A binder for this site on an ArsR family transcriptional regulator from Thermoprotei has to meet several kinds of chemistry at once. An exposed strand edge offers backbone hydrogen bonds among greasy side chains, a neighbouring loop is made mostly of small residues, and a helix presents polar and charged groups. Here a nanobody is varied step by step against that surface. Every structure and binding effect described is predicted by computation, not measured.

The target sequence: MSREQNTEKKLSLKVVYEDPDVVVLRAPNEDQLMEILKNLLKDKPMSVKELHSYLSGLASEDKIRRALTKLVNEGKVYVMNDGKYVIVGLE

The starting nanobody: QLQLVESGGGLVQAGGSLRLSCTASGSSNEMGWFRQGPGKEREFVAVINYDGSYTYYVDSVKGRFTISRDNAKNTLYLQMNSLKSEDTAVYYCAASDFGSYIVIYWGKGTRVTVSS

Predicted structure:
Amino acid sequence: MSREQNTEKKLSLKVVYEDPDVVVLRAPNEDQLMEILKNLLKDKPMSVKELHSYLSGLASEDKIRRALTKLVNEGKVYVMNDGKYVIVGLE
Amino acid sequence: QLQLVESGGGLVQAGGSLRLSCTASGSSNEMGWFRQGPGKEREFVAVINYDGSYTYYVDSVKGRFTISRDNAKNTLYLQMNSLKSEDTAVYYCAASDFGSYIVIYWGKGTRVTVSS
Repeated sequence: MSREQNTEKKLSLKVVYEDPDVVVLRAPNEDQLMEILKNLLKDKPMSVKELHSYLSGLASEDKIRRALTKLVNEGKVYVMNDGKYVIVGLE
Repeated sequence: QLQLVESGGGLVQAGGSLRLSCTASGSSNEMGWFRQGPGKEREFVAVINYDGSYTYYVDSVKGRFTISRDNAKNTLYLQMNSLKSEDTAVYYCAASDFGSYIVIYWGKGTRVTVSS
């Protein structure tokens, strides 16, 4: 399954306008982004860059880093020595 | 509205090289390349931020493709080396601006065919 196809279906982002040349979306707030990141991490541990590849054009690296920091501070995710983030809990 | 025009596509032998360009009508925060192969969905290839301090590539092109941009010319580049038949695709330039709304601009695409 392609990353673009999986991302669109899993994210449920609100498209405000779309034509062949332009897509306009309402940006996810931080809480929405945190949920998106947790869902992506359910598949496997991922670095910021890997997560950004799924969210390229939809969220900046900085926004992703801030959301991940909040997830770590809340105990929902932890970071491994190799820089990959892992969801905390059952598997 | 930001306009994106790709160029540099063509027919090339496997193992060869090609450089794609994308000229934008203005500046954008994040730019990238996507591609769509025959019968496939459009997939991410590479992304670069405004000052080039951040780049990222899909695993299948790492070490072979290099993304770069020239902000004075509003032009994005993709240097493609060691081309393989699986790189055959229409390559699309994309540009994204972030704010309360995300605006993603797409080019029309340039065709790359890699023959054995």

Residues are numbered sequentially along each chain, without an antibody scheme. Each step makes replacements in the template, meaning the best design so far, and is compared with it. CDR1, CDR2 and CDR3 are the nanobody's variable loops.

## Step 1: Two tyrosines

Tyr56Arg/Tyr101Leu makes the nanobody less likely to bind, by the model. Its Tyr56, in CDR2, originally rests against target Lys49 and Ser53, while its Tyr101, in CDR3, covers target Val16, Val24 and Arg26 and hydrogen-bonds to that arginine. The variant cannot be placed reliably, and either lost ring could be responsible.

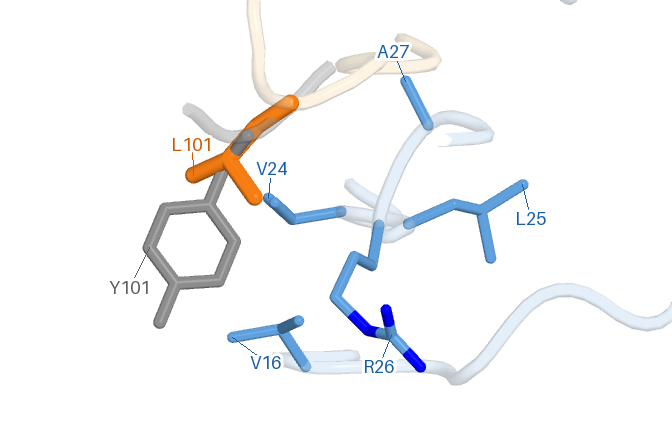
Tyr101Leu near target Val16, Val24 and Arg26, with the old side chain gray, the new one orange and target residues blue. Throughout, dashed lines are the polar contacts of just the one model drawn; the discussion ignores those that don't recur across predictions.

## Step 2: A charge in CDR3

With Ile102Arg, the model finds binding far less likely. The isoleucine pairs its backbone with target Leu25 and nestles against Leu25, Ala27 and Leu58 of the target. Arginine yields no dependable pose, probably because this greasy patch cannot compensate for burying a charge.

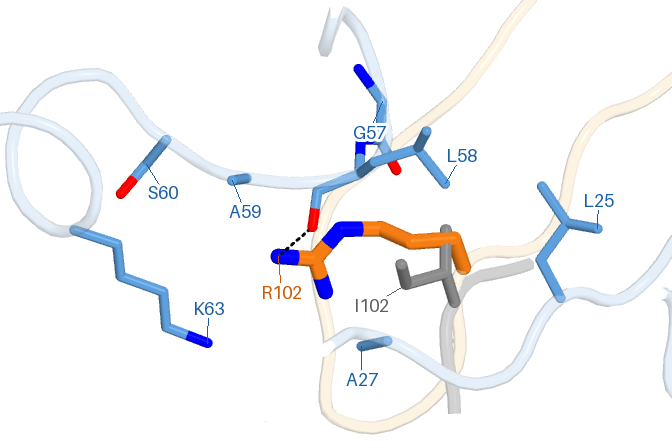
Ile102Arg beside target Leu25, Ala27 and Leu58.

## Step 3: Positions 54 and 100

Tyr54Phe/Ser100Asp is more likely to bind, by the model, and becomes the template. In CDR2, Phe54 keeps the ring against target Lys49 and His52, giving up a hydrogen bond to that histidine and contact with target Glu61. In CDR3, Asp100 retains serine's backbone bond to target Ala27. These contacts do not explain the gain, and neither replacement can claim it alone.

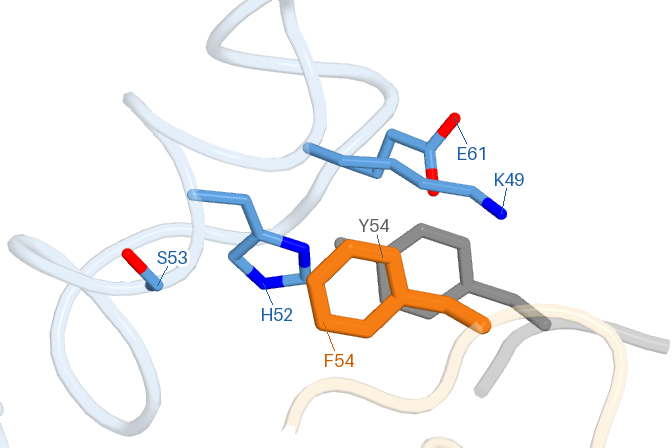
Tyr54Phe beside target Lys49, His52 and Glu61.

## Step 4: Histidine and phenylalanine

Phe54His/Ala94Phe leaves the design about as likely to bind in the model, so the template stays. Binder His54 only grazes target Lys49 and Glu61, losing the ring's contact with target His52. At the base of CDR3, Phe94 reaches target Ser56, whereas alanine touches target Met1. A loss and a gain may be cancelling.

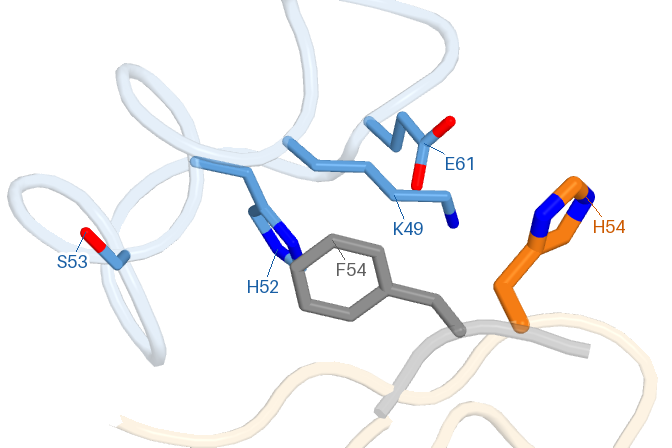
Phe54His near target Lys49, His52 and Glu61.

## Step 5: Positions 30 and 98

The model rates Glu30Ser/Phe98Ile much less likely to bind. In the template, CDR1's Glu30 hydrogen-bonds to target His52 and the backbone of target Gly57, and CDR3's Phe98 lies across the target loop from Gly57 to Ser60. No reliable pose remains. Serine may be too short to bridge those partners, and isoleucine lacks the ring's broad face.

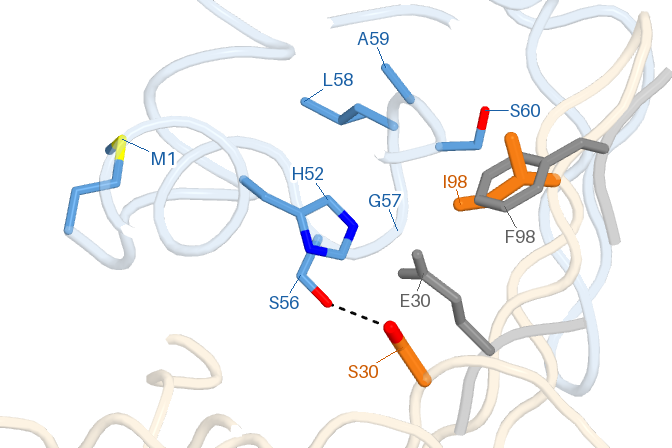
Glu30Ser/Phe98Ile with target His52 and the loop from Ser56 to Ser60.

## Step 6: Two greasier side chains

Tyr56Phe/Asp100Ile lowers the modelled likelihood of binding. In the current template, Tyr56 hydrogen-bonds to target Arg3. Phenylalanine has no hydroxyl for that, and sits against target Lys49, Glu50 and Ser53. Binder Ile100 keeps the backbone bond to target Ala27, so the cost may lie in the missing hydroxyl, the missing charge or both.

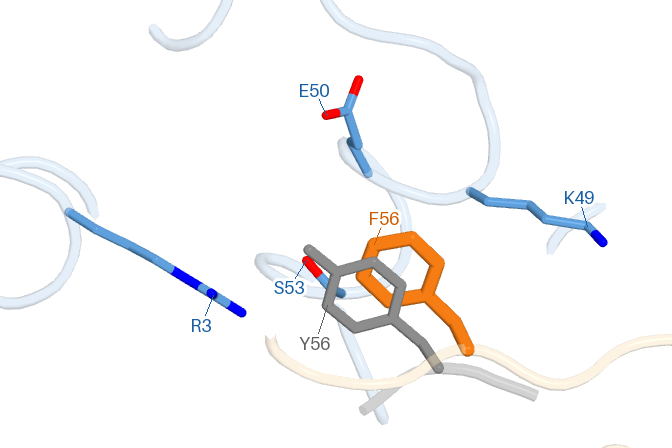
Tyr56Phe among target Arg3, Lys49, Glu50 and Ser53.

## Step 7: Enlarging small residues

Binding is far less likely for Gly32Thr/Ser96Asn, according to the model. Binder position 32, just after CDR1, has no stable target contact before or after. In CDR3, Ser96 touches target Gly57, and asparagine hydrogen-bonds to that residue's backbone while binder Glu30 loses its own bond there. Asparagine may be displacing the glutamate, though threonine could also strain the nanobody's fold.

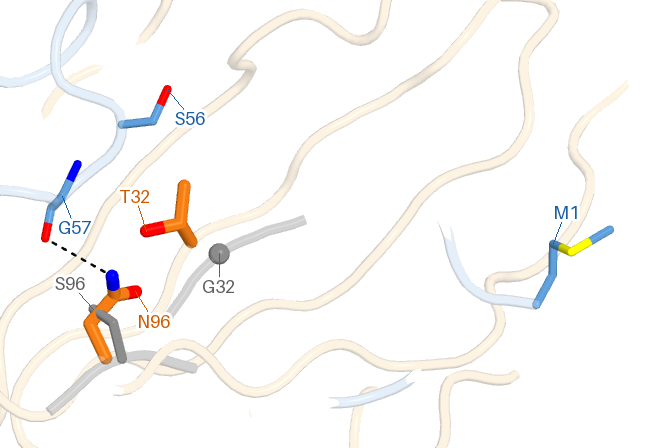
Gly32Thr/Ser96Asn with target Met1, Ser56 and Gly57.

## Step 8: Positions 30 and 96

Glu30Arg/Ser96Ile is much less likely to bind, by the model. Both original residues meet target Gly57, and the variant finds no trustworthy placement. Arginine's side chain cannot accept hydrogen bonds as glutamate's does, and isoleucine may crowd the loop.

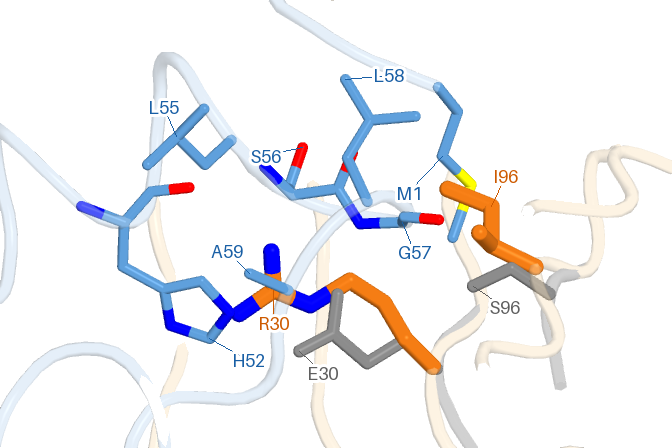
Glu30Arg/Ser96Ile laid onto the template's pose, near target His52, Ser56 and Gly57.

## Step 9: An amide and a hydroxyl

For Glu30Gln/Phe54Tyr, the predicted chance of binding drops sharply. Both positions contact target His52 in the template, but the variant has no settled pose. Since the starting design docks with Tyr54, suspicion falls on glutamine, which keeps glutamate's length but loses its charge.

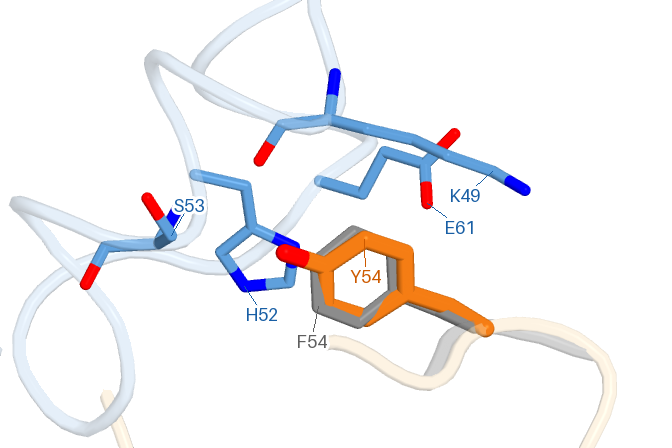
Phe54Tyr laid onto the template's pose, near target Lys49, His52 and Glu61.

## Step 10: Threonine in CDR2

Tyr56Thr alone makes binding more likely in the model, and is carried forward. Threonine trades tyrosine's hydrogen bond to target Arg3 for one to target His52, and touches Lys49 and Ser53 on the same helix. Binder Phe44 also gains contact with target Ser53 and Ser56, suggesting that the shorter side chain lets this face settle against the helix.

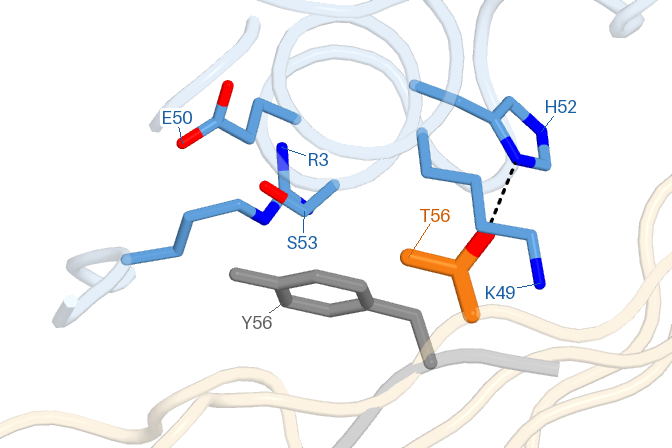
Tyr56Thr among target Arg3, Lys49, His52 and Ser53.

## Step 11: Two aliphatic replacements

By the model, Thr56Leu/Ile102Val is far less likely to bind. Leucine still touches target Lys49 and Ser53 but cannot hydrogen-bond to target His52, and binder Thr55 loses a backbone hydrogen bond to target Lys49. Valine keeps all of isoleucine's partners with one carbon fewer. Lost polar bonds and looser packing could each contribute.

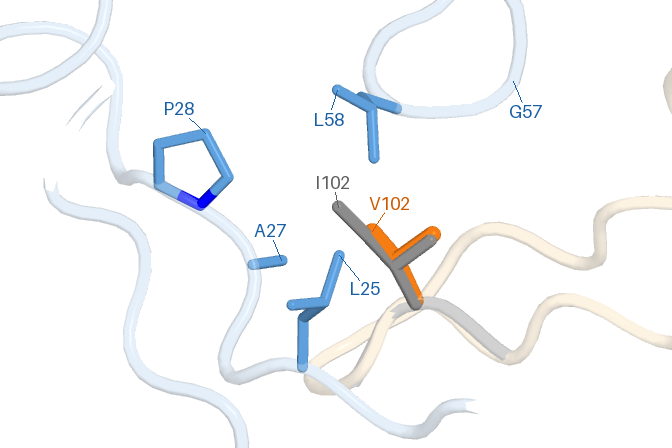
Ile102Val beside target Leu25, Ala27 and Leu58.

## Step 12: Positions 28 and 97

Ser28Ala/Asp97Leu raises the modelled likelihood of binding, and both replacements join the template. Neither position, in CDR1 and CDR3 respectively, touches the target consistently before or after, and binder Gln1 loses its contact with target Val22. The contacts offer no explanation, although an effect on loop shape is possible.

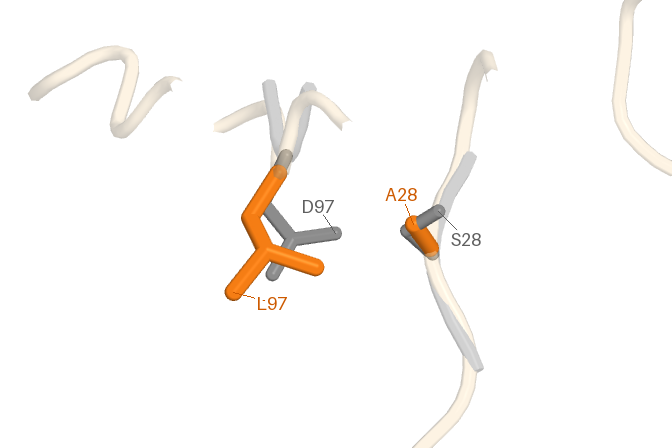
Ser28Ala/Asp97Leu, with no target residue close enough to draw.

## Step 13: Along CDR3

With Asp100Ser/Val103Ile, the design is far less likely to bind in the model. The template's Asp100 bonds through its backbone to target Ala27, and its Val103 leans on target Val24. Both new residues could in principle do the same, so the variant's lack of a reliable pose is not explained by these contacts.

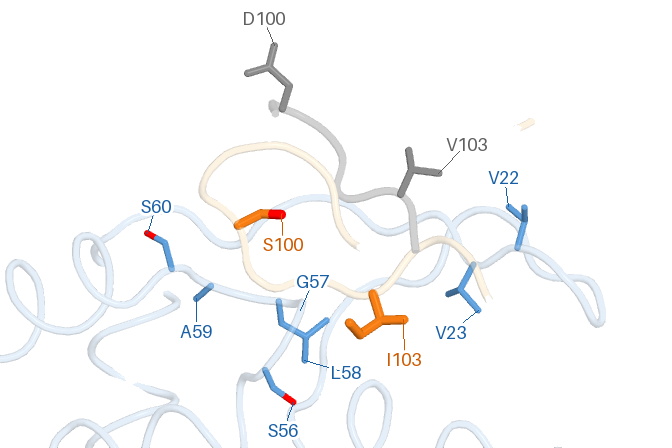
Asp100Ser/Val103Ile laid onto the template's pose, with target Val22, Val23 and Ser56 to Ser60.

## Step 14: Phenylalanine at 101

Tyr101Phe makes binding much less likely, by the model. Tyrosine covers target Val16, Val24 and Arg26, whereas phenylalanine only brushes target Leu13 and Leu25 in a shifted pose. The hydroxyl may help orient the ring, though its hydrogen bond to target Arg26 in the starting design is not seen in this template.

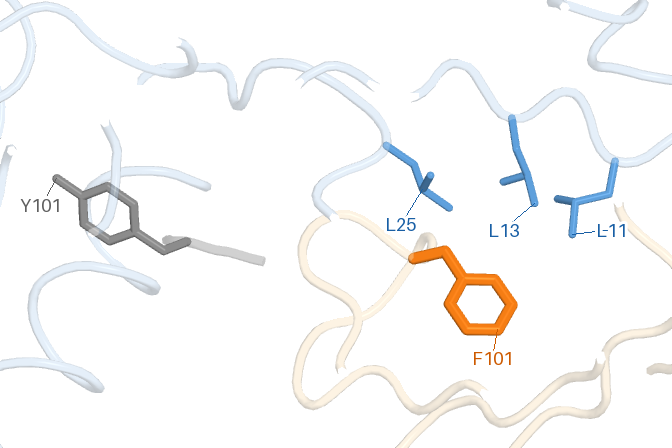
Tyr101Phe with the old binder laid onto the new pose, near target Leu11, Leu13 and Leu25.

## Step 15: Aspartate at 101

The model judges Tyr101Asp far less likely to bind. An acid might seem a good partner for target Arg26, but it cannot cover target Val16 and Val24 as the ring does, and no dependable pose emerges. Together with the leucine and phenylalanine variants, this suggests that the site favors both a ring and a polar tip.

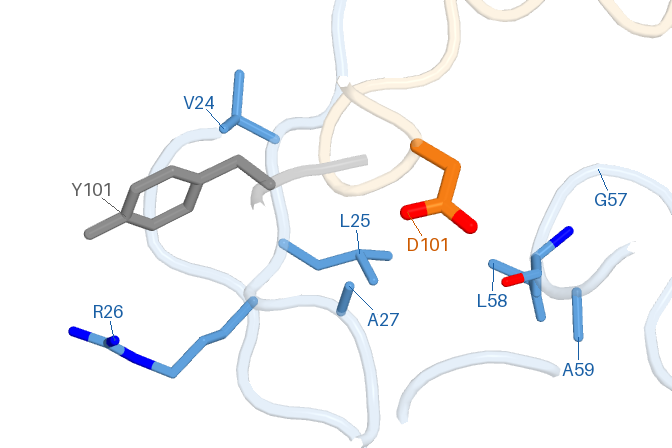
Tyr101Asp laid onto the template's pose, near target Val24, Leu25 and Arg26.

## Step 16: Positions 56 and 103

Thr56Tyr/Val103Ile is more likely to bind, by the model, and takes over as the template. Tyrosine swaps the bond to target His52 for one to target Arg3, while isoleucine stays on target Val24. Binder Phe34 and Ala94 gain contact with target Met1, and binder Arg42 gains a backbone hydrogen bond to target Gln5, shifting contacts toward the target's N-terminus.

Tyrosine ranks below threonine in step 10, so the gain may come from isoleucine's extra bulk or from the combination. Isoleucine's acceptance here also casts suspicion on Asp100Ser in step 13.

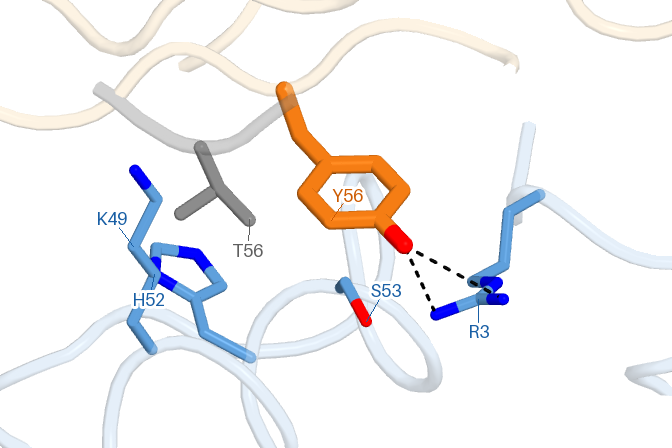
Thr56Tyr among target Arg3, Lys49, His52 and Ser53.

## Step 17: Arginine in CDR2

Phe54Arg leaves the nanobody far less likely to bind in the model. The ring lies against target Lys49, His52 and Ser53. Arginine abandons them for salt bridges with target Glu61 and Asp62, close to the like charge of target Arg65, and several N-terminal contacts disappear. The salt bridges apparently do not repay the repulsion and lost packing.

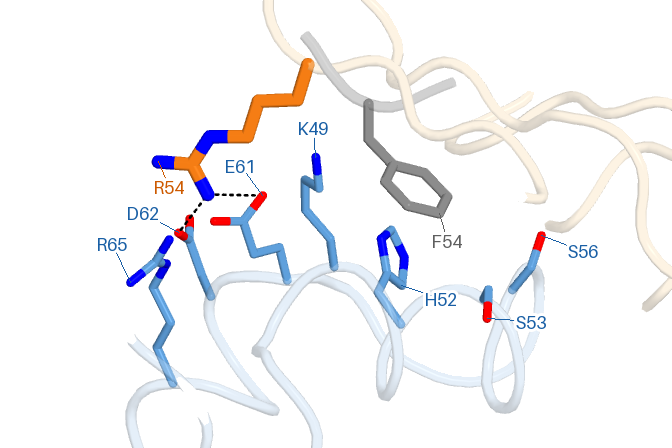
Phe54Arg with target Lys49, His52, Glu61, Asp62 and Arg65.

## Step 18: Positions 47 and 98

Modelled binding becomes much less likely with Val47Ile/Phe98Arg. Val47, at the start of CDR2, touches target Ser56, and binder Phe98 covers the adjoining loop. The variant cannot be docked with confidence. Arginine probably suits that uncharged loop poorly, but crowding by isoleucine cannot be excluded.

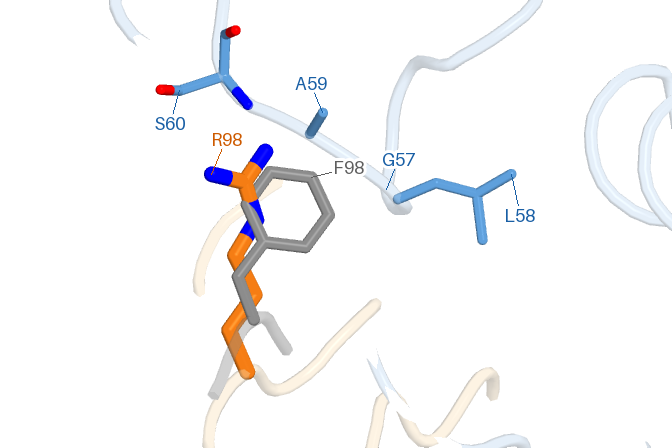
Phe98Arg beside target Gly57, Leu58, Ala59 and Ser60.

## Step 19: Tyrosine and leucine

Val47Tyr/Ser96Leu is far less likely to bind, by the model. The template's Val47 meets target Ser56, while its Ser96 touches target Met1 and hydrogen-bonds to the backbone of target Gly57. No convincing pose survives, plausibly because there is little room here for larger side chains.

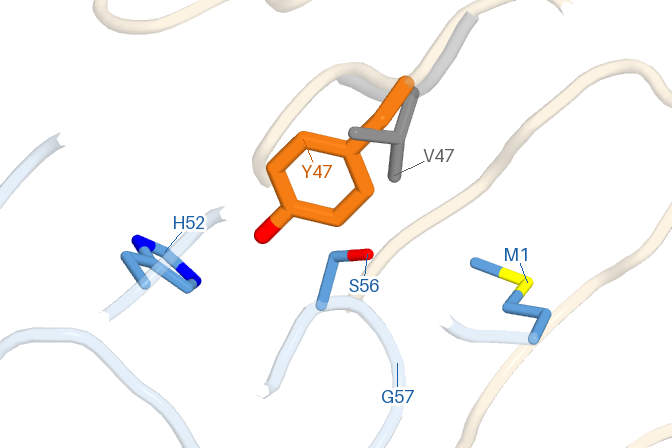
Val47Tyr laid onto the template's pose, near target Met1, His52, Ser56 and Gly57.

## What this target wants

The best design is the template from step 16, which the model finds far more likely to bind than the start. It carries Ser28Ala/Tyr54Phe/Asp97Leu/Ser100Asp/Val103Ile.

Its sequence: QLQLVESGGGLVQAGGSLRLSCTASGSANEMGWFRQGPGKEREFVAVINYDGSFTYYVDSVKGRFTISRDNAKNTLYLQMNSLKSEDTAVYYCAASLFGDYIIIYWGKGTRVTVSS

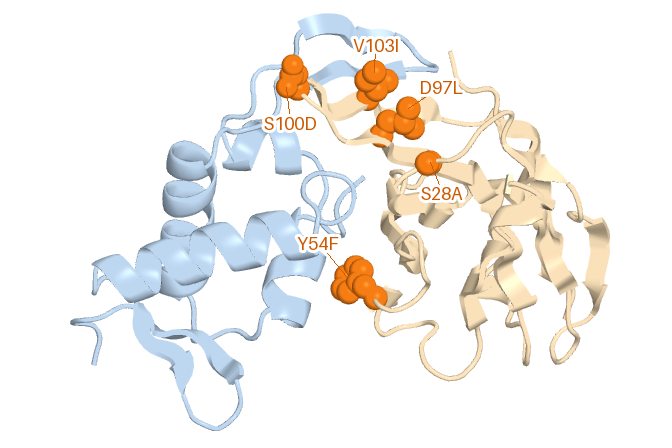
The whole final complex, with the target pale blue, the binder pale orange and side chains that differ from the start as orange spheres.

The predictions favor a CDR3 that runs along the target's strand edge, with binder positions 100, 102, 104 and 106 pairing backbone to backbone with target Ala27, Leu25, Val23 and Asp21. Binder Lys108 adds a salt bridge to that aspartate. Along this stretch, the nanobody does best with tyrosine at 101 and isoleucine at 102. Aspartate at 100, isoleucine at 103 and the non-contacting Ala28 and Leu97 are also favored, though only on evidence from paired replacements.

Over the target's loop and helix, the model prefers a binder with glutamate at 30 bridging target His52 and Gly57, phenylalanines at 54 and 98, and compact residues at 47 and 96. Binder position 56 suits a hydroxyl-bearing side chain, tyrosine or threonine depending on context.

The predictions argue against arginine at the binder's packing positions, extra bulk beside target Ser56 and Gly57, and even conservative changes to binder Glu30 or Tyr101. A new hydrogen bond or salt bridge is not expected to help automatically, since it may displace contacts that already fit.